# Redesigning a minibinder against dephospho-CoA kinase

The target is dephospho-CoA kinase from Actinomycetes: MGVPRILITGMSGVGKSTLLSALGDRGHRVIDTDYGPWKTADGLWDEPRVSELLDSVASVVVAGTVENQGRFYDRLDHRVLLSAPEEVILARVAHRTNNPYGRTESDRRDIRLNLRMIEPLLRTRATMELDGTDPVERLADRVEKLLLE

The starting minibinder is: QEEDEEERVIAEFIRELFEALEEEVKKFASGEDDEDEPSRRTNPVLAILELAVKIFKKVLRFIDFMFPSRRR

Predicted structure:
Amino acid sequence: MGVPRILITGMSGVGKSTLLSALGDRGHRVIDTDYGPWKTADGLWDEPRVSELLDSVASVVVAGTVENQGRFYDRLDHRVLLSAPEEVILARVAHRTNNPYGRTESDRRDIRLNLRMIEPLLRTRATMELDGTDPVERLADRVEKLLLE
Amino acid sequence: QEEDEEERVIAEFIRELFEALEEEVKKFASGEDDEDEPSRRTNPVLAILELAVKIFKKVLRFIDFMFPSRRR
Repeated sequence: MGVPRILITGMSGVGKSTLLSALGDRGHRVIDTDYGPWKTADGLWDEPRVSELLDSVASVVVAGTVENQGRFYDRLDHRVLLSAPEEVILARVAHRTNNPYGRTESDRRDIRLNLRMIEPLLRTRATMELDGTDPVERLADRVEKLLLE
Repeated sequence: QEEDEEERVIAEFIRELFEALEEEVKKFASGEDDEDEPSRRTNPVLAILELAVKIFKKVLRFIDFMFPSRRR
């Protein structure tokens, strides 16, 4: 009987934090690696710390998009890509008030290149893809099925 | 085999990288970014190339960790 370890990955602005919060509200163990002690100064996962997490828990939903995440792919039962159309991403990032990133044409160019170059790579190793424009409770239902079976 | 899959993925991403770079260079060359130029101190073409190098390095690191085969 497996102990599900799930990664929710995707580009900034797709709604990973909202989905993770919904799963936490349902009582699942959730870790958002964008916050807390999970990254080193260079923005990569702290590999010993992430390894210890995966060794120590019965089940977990981890959210993150970092360059070394692939080192852990064989230890993850599911790799869920959360995606959204480029124009939705650009609008969401520009609308945020707590982060000015995304408001200049230079920022938009950075976002577009990341989406075009990195997201297809994430898709290549994903075991499931979810539409980030769907209602969050529907997305949480989909992920919860993976946790229960 | 796993090695064939990795080669195909790498080739596809290299192609997509060139297409993305070409698109951004074409947008700049066509004058779509004229509004950004009056106050810039940096060459706009150089700024695009610096961004492309940064993104390319990121792509290579993602690939390196996702496909740890001995192709190297």

All structures and binding effects described here are computed, and only experiments could confirm them.

## Trial 1: E16R, L17K and K58S

With E16R, L17K and K58S in the starting design, our first reference, the modelled interface deteriorates. On the binder's second helix, K58 rests against target E67 and I118 and hydrogen-bonds to N114, whereas the short serine offers only a hydrogen bond to E67. On the first helix, K17 still touches target M117, but R16 finds no lasting partner and binder E24 loosens against target R109 and L113. Positive charge added near this arginine-rich surface may contribute, though the replacements cannot be judged separately.

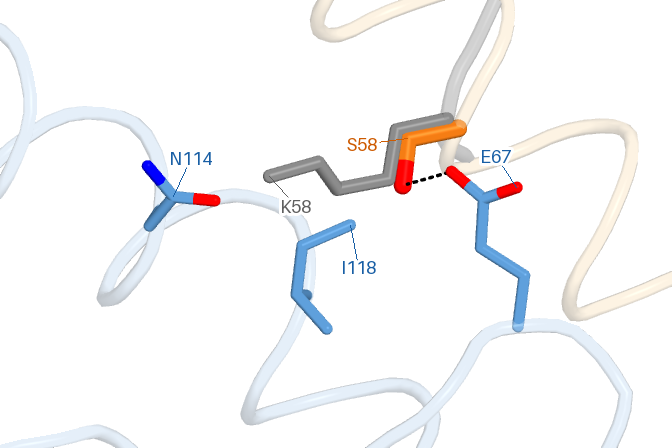
K58S beside target E67, N114 and I118, with the old side chain gray, the new one orange and target residues blue. Here and below, any dashes link polar atoms that lie close in one sampled model; some don't hold up in repeat predictions, and the text doesn't count them.

## Trial 2: E16V, L17D and I55H

The combination of E16V, L17D and I55H leaves predicted affinity essentially unchanged. In the second helix, H55 keeps the isoleucine's contacts with target L113 and M117, gives up N114 and hydrogen-bonds to D110. D17 still meets M117, while V16 makes no stable contact. Binder E24 loses its salt bridge to target R109, so gains and losses may cancel. The reference stands.

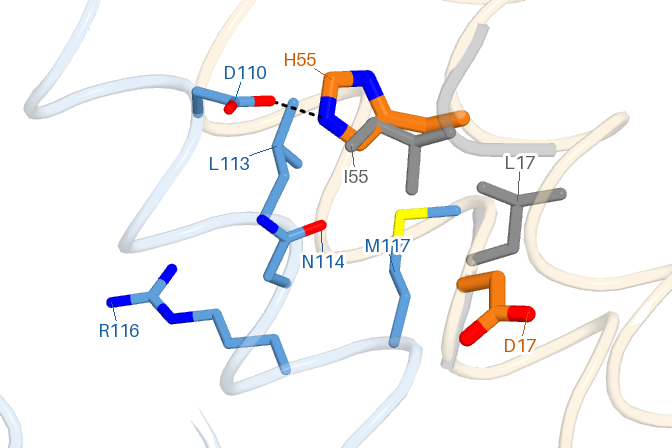
I55H and L17D with target D110, L113, N114, R116 and M117.

## Trial 3: D36E, R61K and I63F

Introducing D36E, R61K and I63F is computed to be neutral. Lysine preserves the positive charge at 61 and the salt bridge to target E67, and F63 lies against target L121 as isoleucine did. Loop residue 36, which only grazes target E105 as aspartate, has no regular partner as glutamate. Similar chemistry gives similar contacts, and the reference is kept.

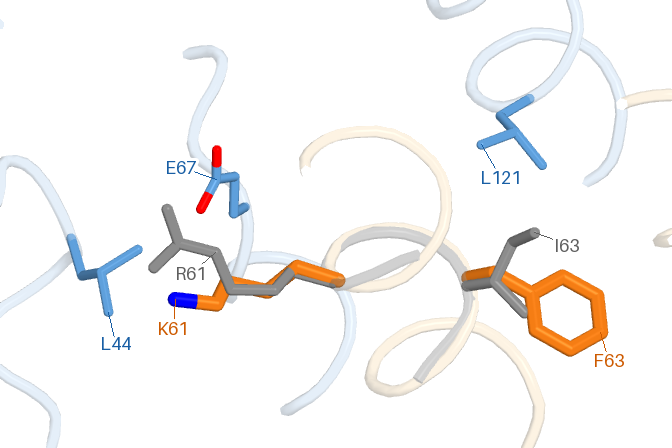
R61K and I63F near target L44, E67 and L121.

## Trial 4: A20L, I48P and R61F

Together, A20L, I48P and R61F are expected to reduce affinity. F61 touches target L44 and E67 but cannot form the arginine's salt bridge. P48 loses contact with target R109, and proline, lacking a backbone NH, may also disturb the second helix. L20 reaches target L113, while binder E24 loses its hold on that leucine. Any of these changes could be responsible, and none is retained.

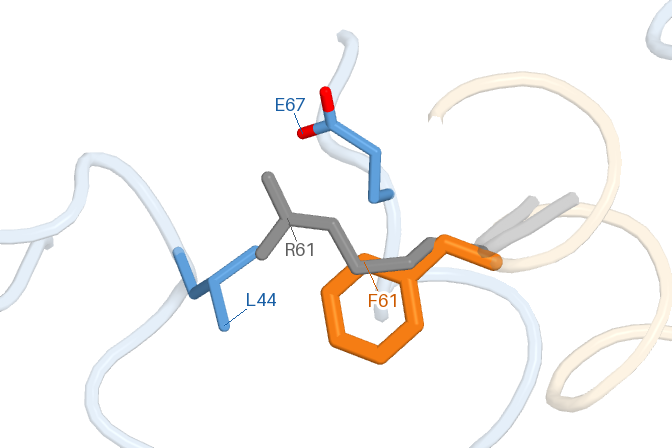
R61F next to target L44 and E67.

## Trial 5: L17Y, V25T and K27R

The modelled interface improves with L17Y, V25T and K27R, all in the first helix. Y17 maintains the contact with target M117, and position 25 stays clear of the target. R27 lies against target R112, where lysine was merely nearby. Despite their like charges, arginines can stack through their flat guanidinium groups.

Binder E16 and E19 also gain salt bridges to target R116, and A20 settles against it. This suggests a better-seated helix, although no single replacement can take the credit. The design becomes the reference.

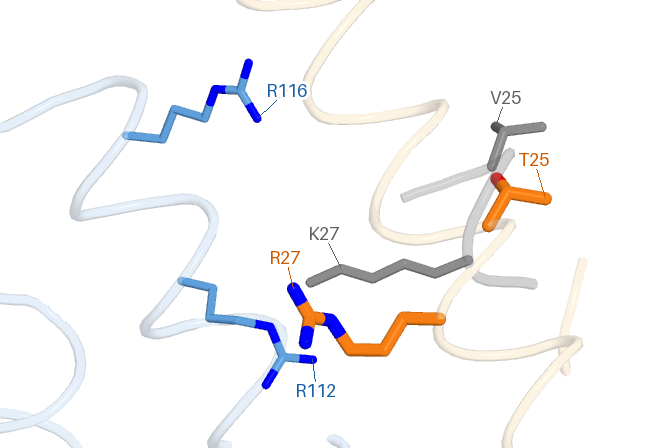
K27R and V25T with target R112 and R116.

## Trial 6: E16Q, A20D and R27H

The set E16Q, A20D and R27H is computed to be unfavorable. Neutral Q16 loses the salt bridge to target R116, H27 no longer reaches R112, and D20 trades the alanine's contact with R116 for one with M117. Binder E19 and E23 lose their bridges to R116 too, though E24 gains one. A carboxylate beside hydrophobic M117 may be a poor fit. The reference is unchanged.

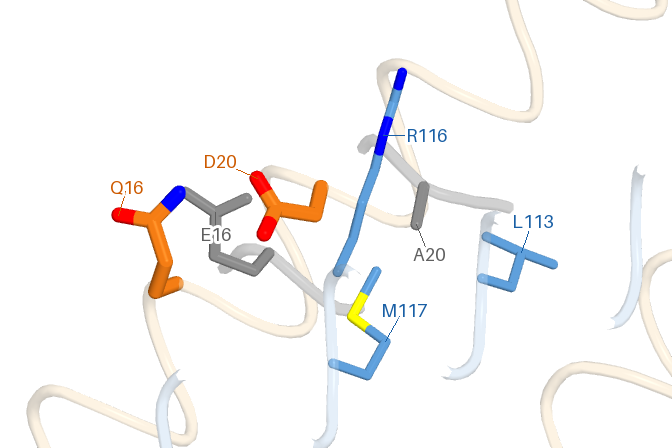
A20D and E16Q facing target L113, R116 and M117.

## Trial 7: D34G

D34G has no appreciable effect on predicted binding. Neither residue at this position in the binder's loop makes a lasting contact with the target, so removing the side chain apparently costs the interface nothing. The reference keeps D34.

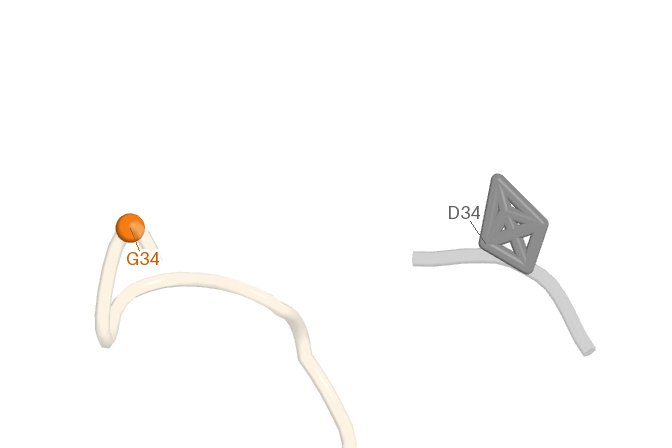
D34G, with the old binder superimposed on the new pose and no target residue close enough to draw.

## Trial 8: F28L, I55M and K58E

With F28L, I55M and K58E, the modelled interface holds level. Flexible M55 extends the contacts with target L113 and M117 to N114 and I118, while L28 gives up a marginal contact with R109. E58 loses the hydrogen bond to target N114 and brings a like charge near E67, yet still lies against E67 and I118. The wider reach of M55 may offset this, or the charge at 58 may matter little. The reference remains.

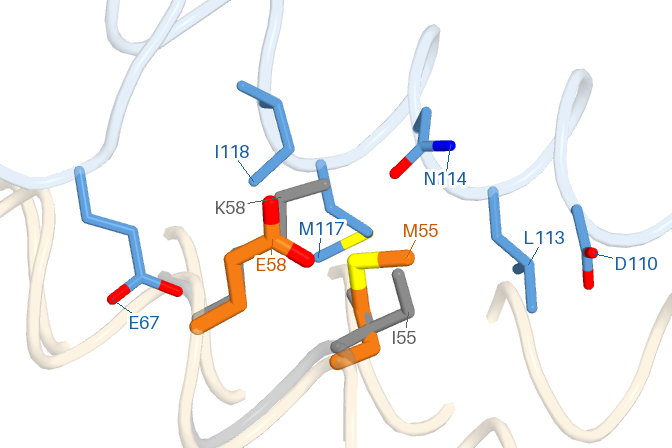
I55M and K58E among target E67, D110, L113, N114, M117 and I118.

## Trial 9: E16I, Y17M and R27E

Predicted affinity falls with E16I, Y17M and R27E. I16 touches target R116 without a salt bridge, and M17 loses the tyrosine's contact with M117. E27 looks complementary to target R112 but fails to engage it, showing that opposite charges need not pair. Binder E19 and E23 also lose their bridges to R116. The first helix seems to loosen broadly, and the replacements are dropped.

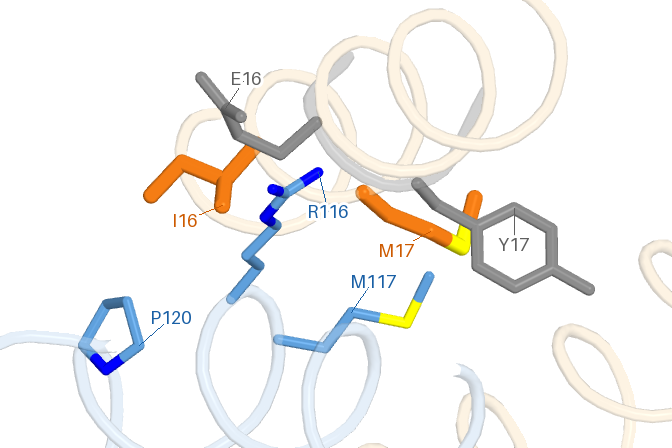
E16I and Y17M near target R116, M117 and P120.

## Trial 10: A20G

On its own, A20G is expected to reduce affinity. The alanine methyl group sits against target R116, whereas glycine only brushes R116 and L113. Glycine also tends to destabilize helices, so both fit and helix stability may suffer. A new salt bridge from binder R27 to target E86 does not compensate, and A20 stays.

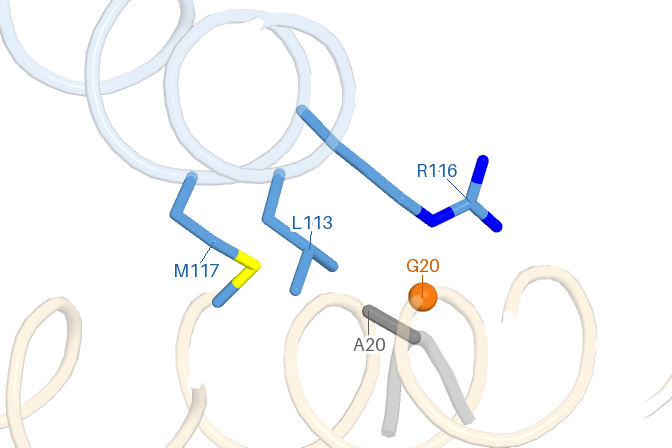
A20G opposite target L113, R116 and M117.

## Trial 11: L51Q

L51Q is expected to enhance affinity. In the second helix, leucine lies against target R109, D110 and L113 but has no polar groups to offer the charged pair. Glutamine keeps the contact with R109 and hydrogen-bonds to it, as well as to the side chain and backbone of target S106. Because this is the only replacement, the gain belongs to Q51, probably through its amide matching these polar surroundings. It enters the reference.

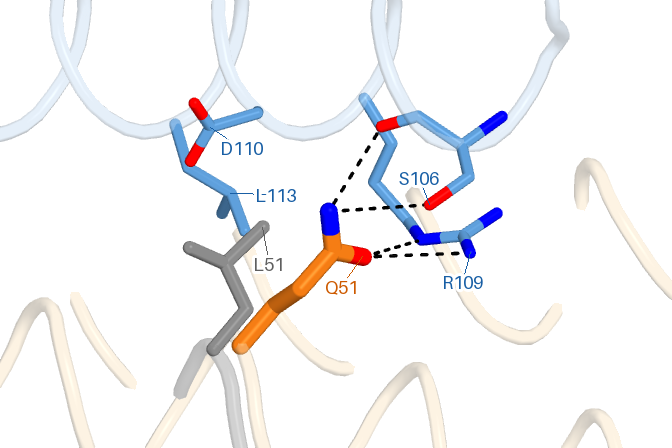
L51Q with target S106, R109, D110 and L113.

## Trial 12: A47M, K58L and R72K

A47M, K58L and R72K make little difference to the modelled interface. Binder positions 47 and 72 stay out of regular contact. L58 loses the hydrogen bond to target N114 but still covers E67 and I118, as E58 did in trial 8. Enough length to reach these residues may therefore matter more than charge. The reference is retained.

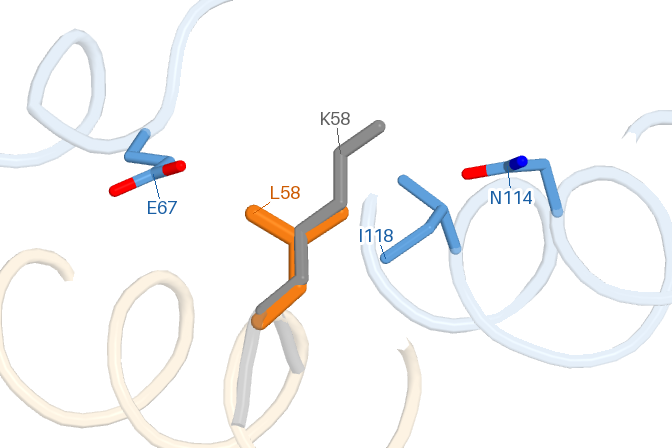
K58L beside target E67, N114 and I118.

## Trial 13: Y17R, A20S and R72K

The modelled interface deteriorates under Y17R, A20S and R72K. R17 meets target M117, which the tyrosine only skims in the current reference, and K72 remains away from the target. S20 loses the alanine's contact with target R116. The binder shifts position, and its E16 and E19 lose their salt bridges to R116. Sensitivity at position 20 would fit trial 10, but R17 may contribute as well. All three are set aside.

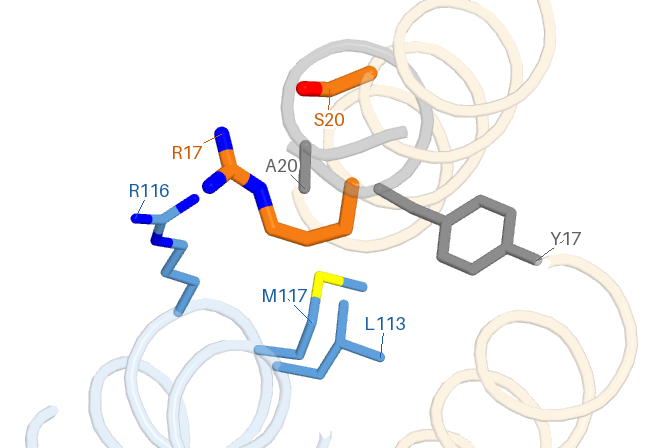
Y17R and A20S facing target L113, R116 and M117.

## Trial 14: M66Q

Predicted binding is about the same after M66Q. Near the end of the second helix, methionine contacts target Y73, L121 and L122, and its backbone hydrogen-bonds to R125. Glutamine lies against Y73 and R125 but loses the leucines and that bond. The contacts do not explain why this costs so little. M66 remains in the reference.

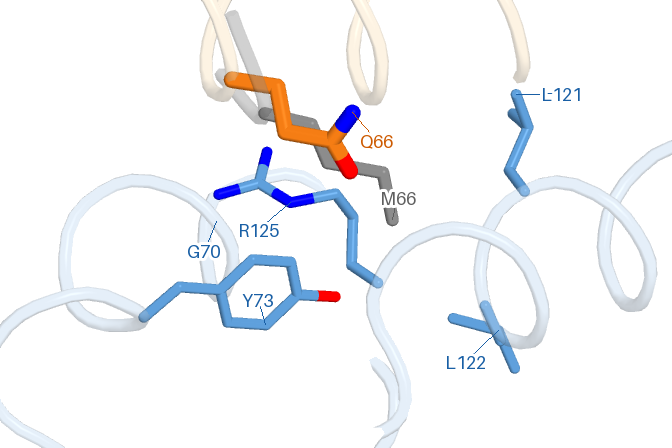
M66Q with target G70, Y73, L121, L122 and R125.

## Trial 15: F65N

F65N is computed to be neither favorable nor unfavorable. The phenylalanine rests on target E67, N68 and R71. Asparagine still touches N68 and R71, hydrogen-bonds to the backbone of E67 and forms a main-chain hydrogen bond with R71. Polar bonds appear able to substitute for the ring here, and the reference stands.

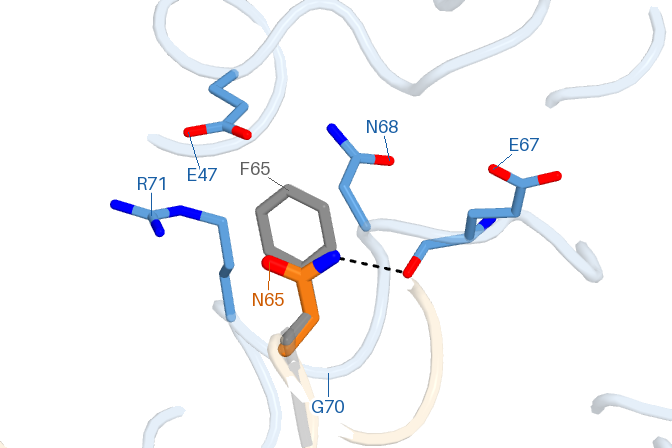
F65N near target E47, E67, N68, G70 and R71.

## Trial 16: D36E, K58R and F65A

Combining D36E, K58R and F65A leaves the modelled interface on a par with the reference, which is kept. R58 preserves the lysine's contacts and adds a salt bridge to target E67, while position 36 stays unengaged. A65 touches target N68 and G70 and forms the main-chain bond to R71, and binder D64 gains a salt bridge to that arginine. Again, a large side chain at 65 seems dispensable.

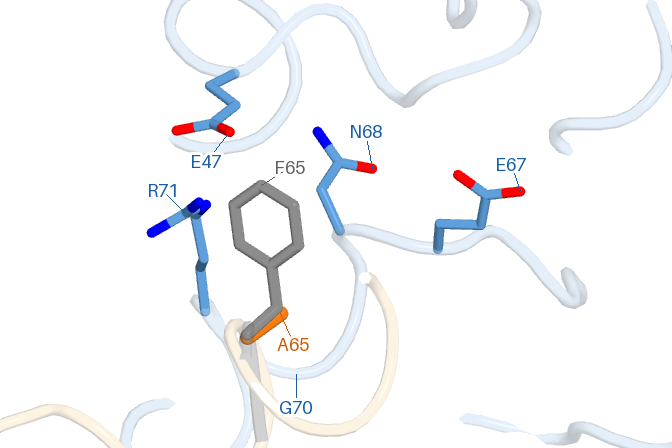
F65A near target E47, E67, N68, G70 and R71.

## Trial 17: E16N, V59G and F62I

Taken together, E16N, V59G and F62I are computed to be favorable. N16 gives up the salt bridge to target R116, and G59 retains only a trace of the valine's contacts with M117, I118 and L121. I62 keeps target E67 and I118, exchanging V66 and L122 for L121.

Meanwhile, binder V9, F13 and A20 gain contacts with target T124, L121 and M117, respectively. Less bulk on the second helix may let the first settle closer, although the individual contributions are unresolved. This design becomes the reference.

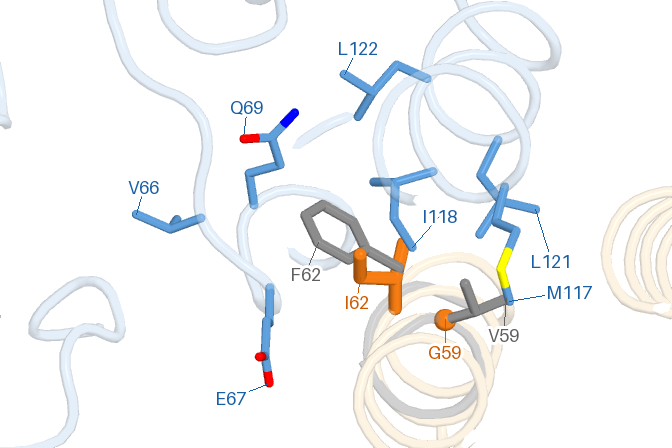
F62I and V59G with target V66, E67, Q69, M117, I118, L121 and L122.

## Trial 18: I48L, I55T and M66Q

No clear change in predicted affinity follows I48L, I55T and M66Q. L48 touches target R109 as isoleucine does. T55, also β-branched, keeps target L113, M117 and I118 and exchanges D110 for N114. Q66 preserves the contacts with target R125, reaches Y73 and hydrogen-bonds to the backbone of L121. With most contacts conserved, the reference stays.

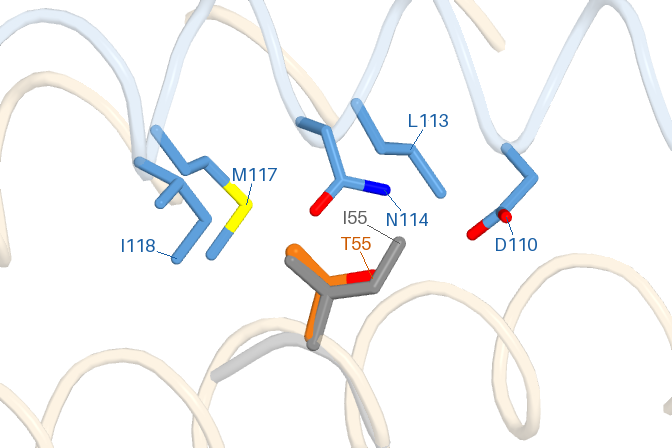
I55T among target D110, L113, N114, M117 and I118.

## The final design

The best design comes from trial 17 and carries E16N, L17Y, V25T, K27R, L51Q, V59G and F62I. Its interface is modelled with confidence and is predicted to be far better than the starting one.

Its sequence is: QEEDEEERVIAEFIRNYFEALEEETKRFASGEDDEDEPSRRTNPVLAILEQAVKIFKKGLRIIDFMFPSRRR

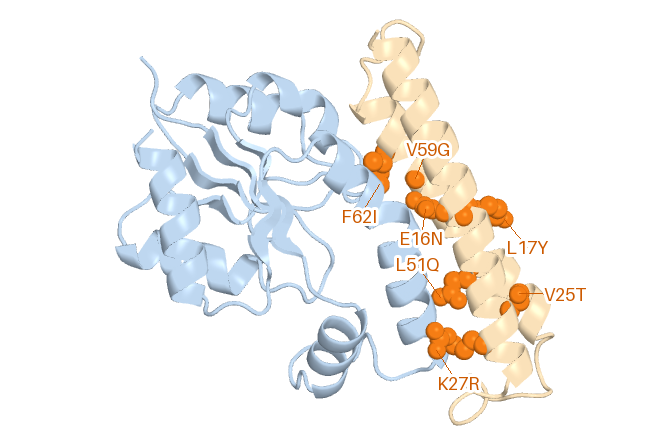
The final complex, with the target pale blue, the binder pale orange and side chains that differ from the start as orange spheres.

## What the target wants

The predictions favor largely nonpolar cover for target L113, M117, I118 and L121, supplied by binder F13, Y17, A20, A52, I55, F56, I62 and I63. More bulk is not always useful, since the best design has glycine at 59 and isoleucine at 62. Position 20 favors alanine: glycine alone is computed to be unfavorable, as is every combination containing leucine, aspartate or serine there.

Around this patch, the predictions favor well-placed polar groups. Q51, hydrogen-bonding to target S106 and R109, is the clearest single gain. Acidic binder residues E24 and D33 pair with target R109, and E24 also with R112. Position 61 suits arginine or lysine opposite target E67, while 58 accepts varied side chains long enough to reach I118. Binder positions 55, 65 and 66 tolerate polar replacements, and a salt bridge from 16 is dispensable.

The modelled results caution against proline at 48, serine at 58, a basic residue at 17, and replacing R27 with histidine or glutamate. Each appears only alongside other replacements, so these warnings are less certain than the one against glycine at 20.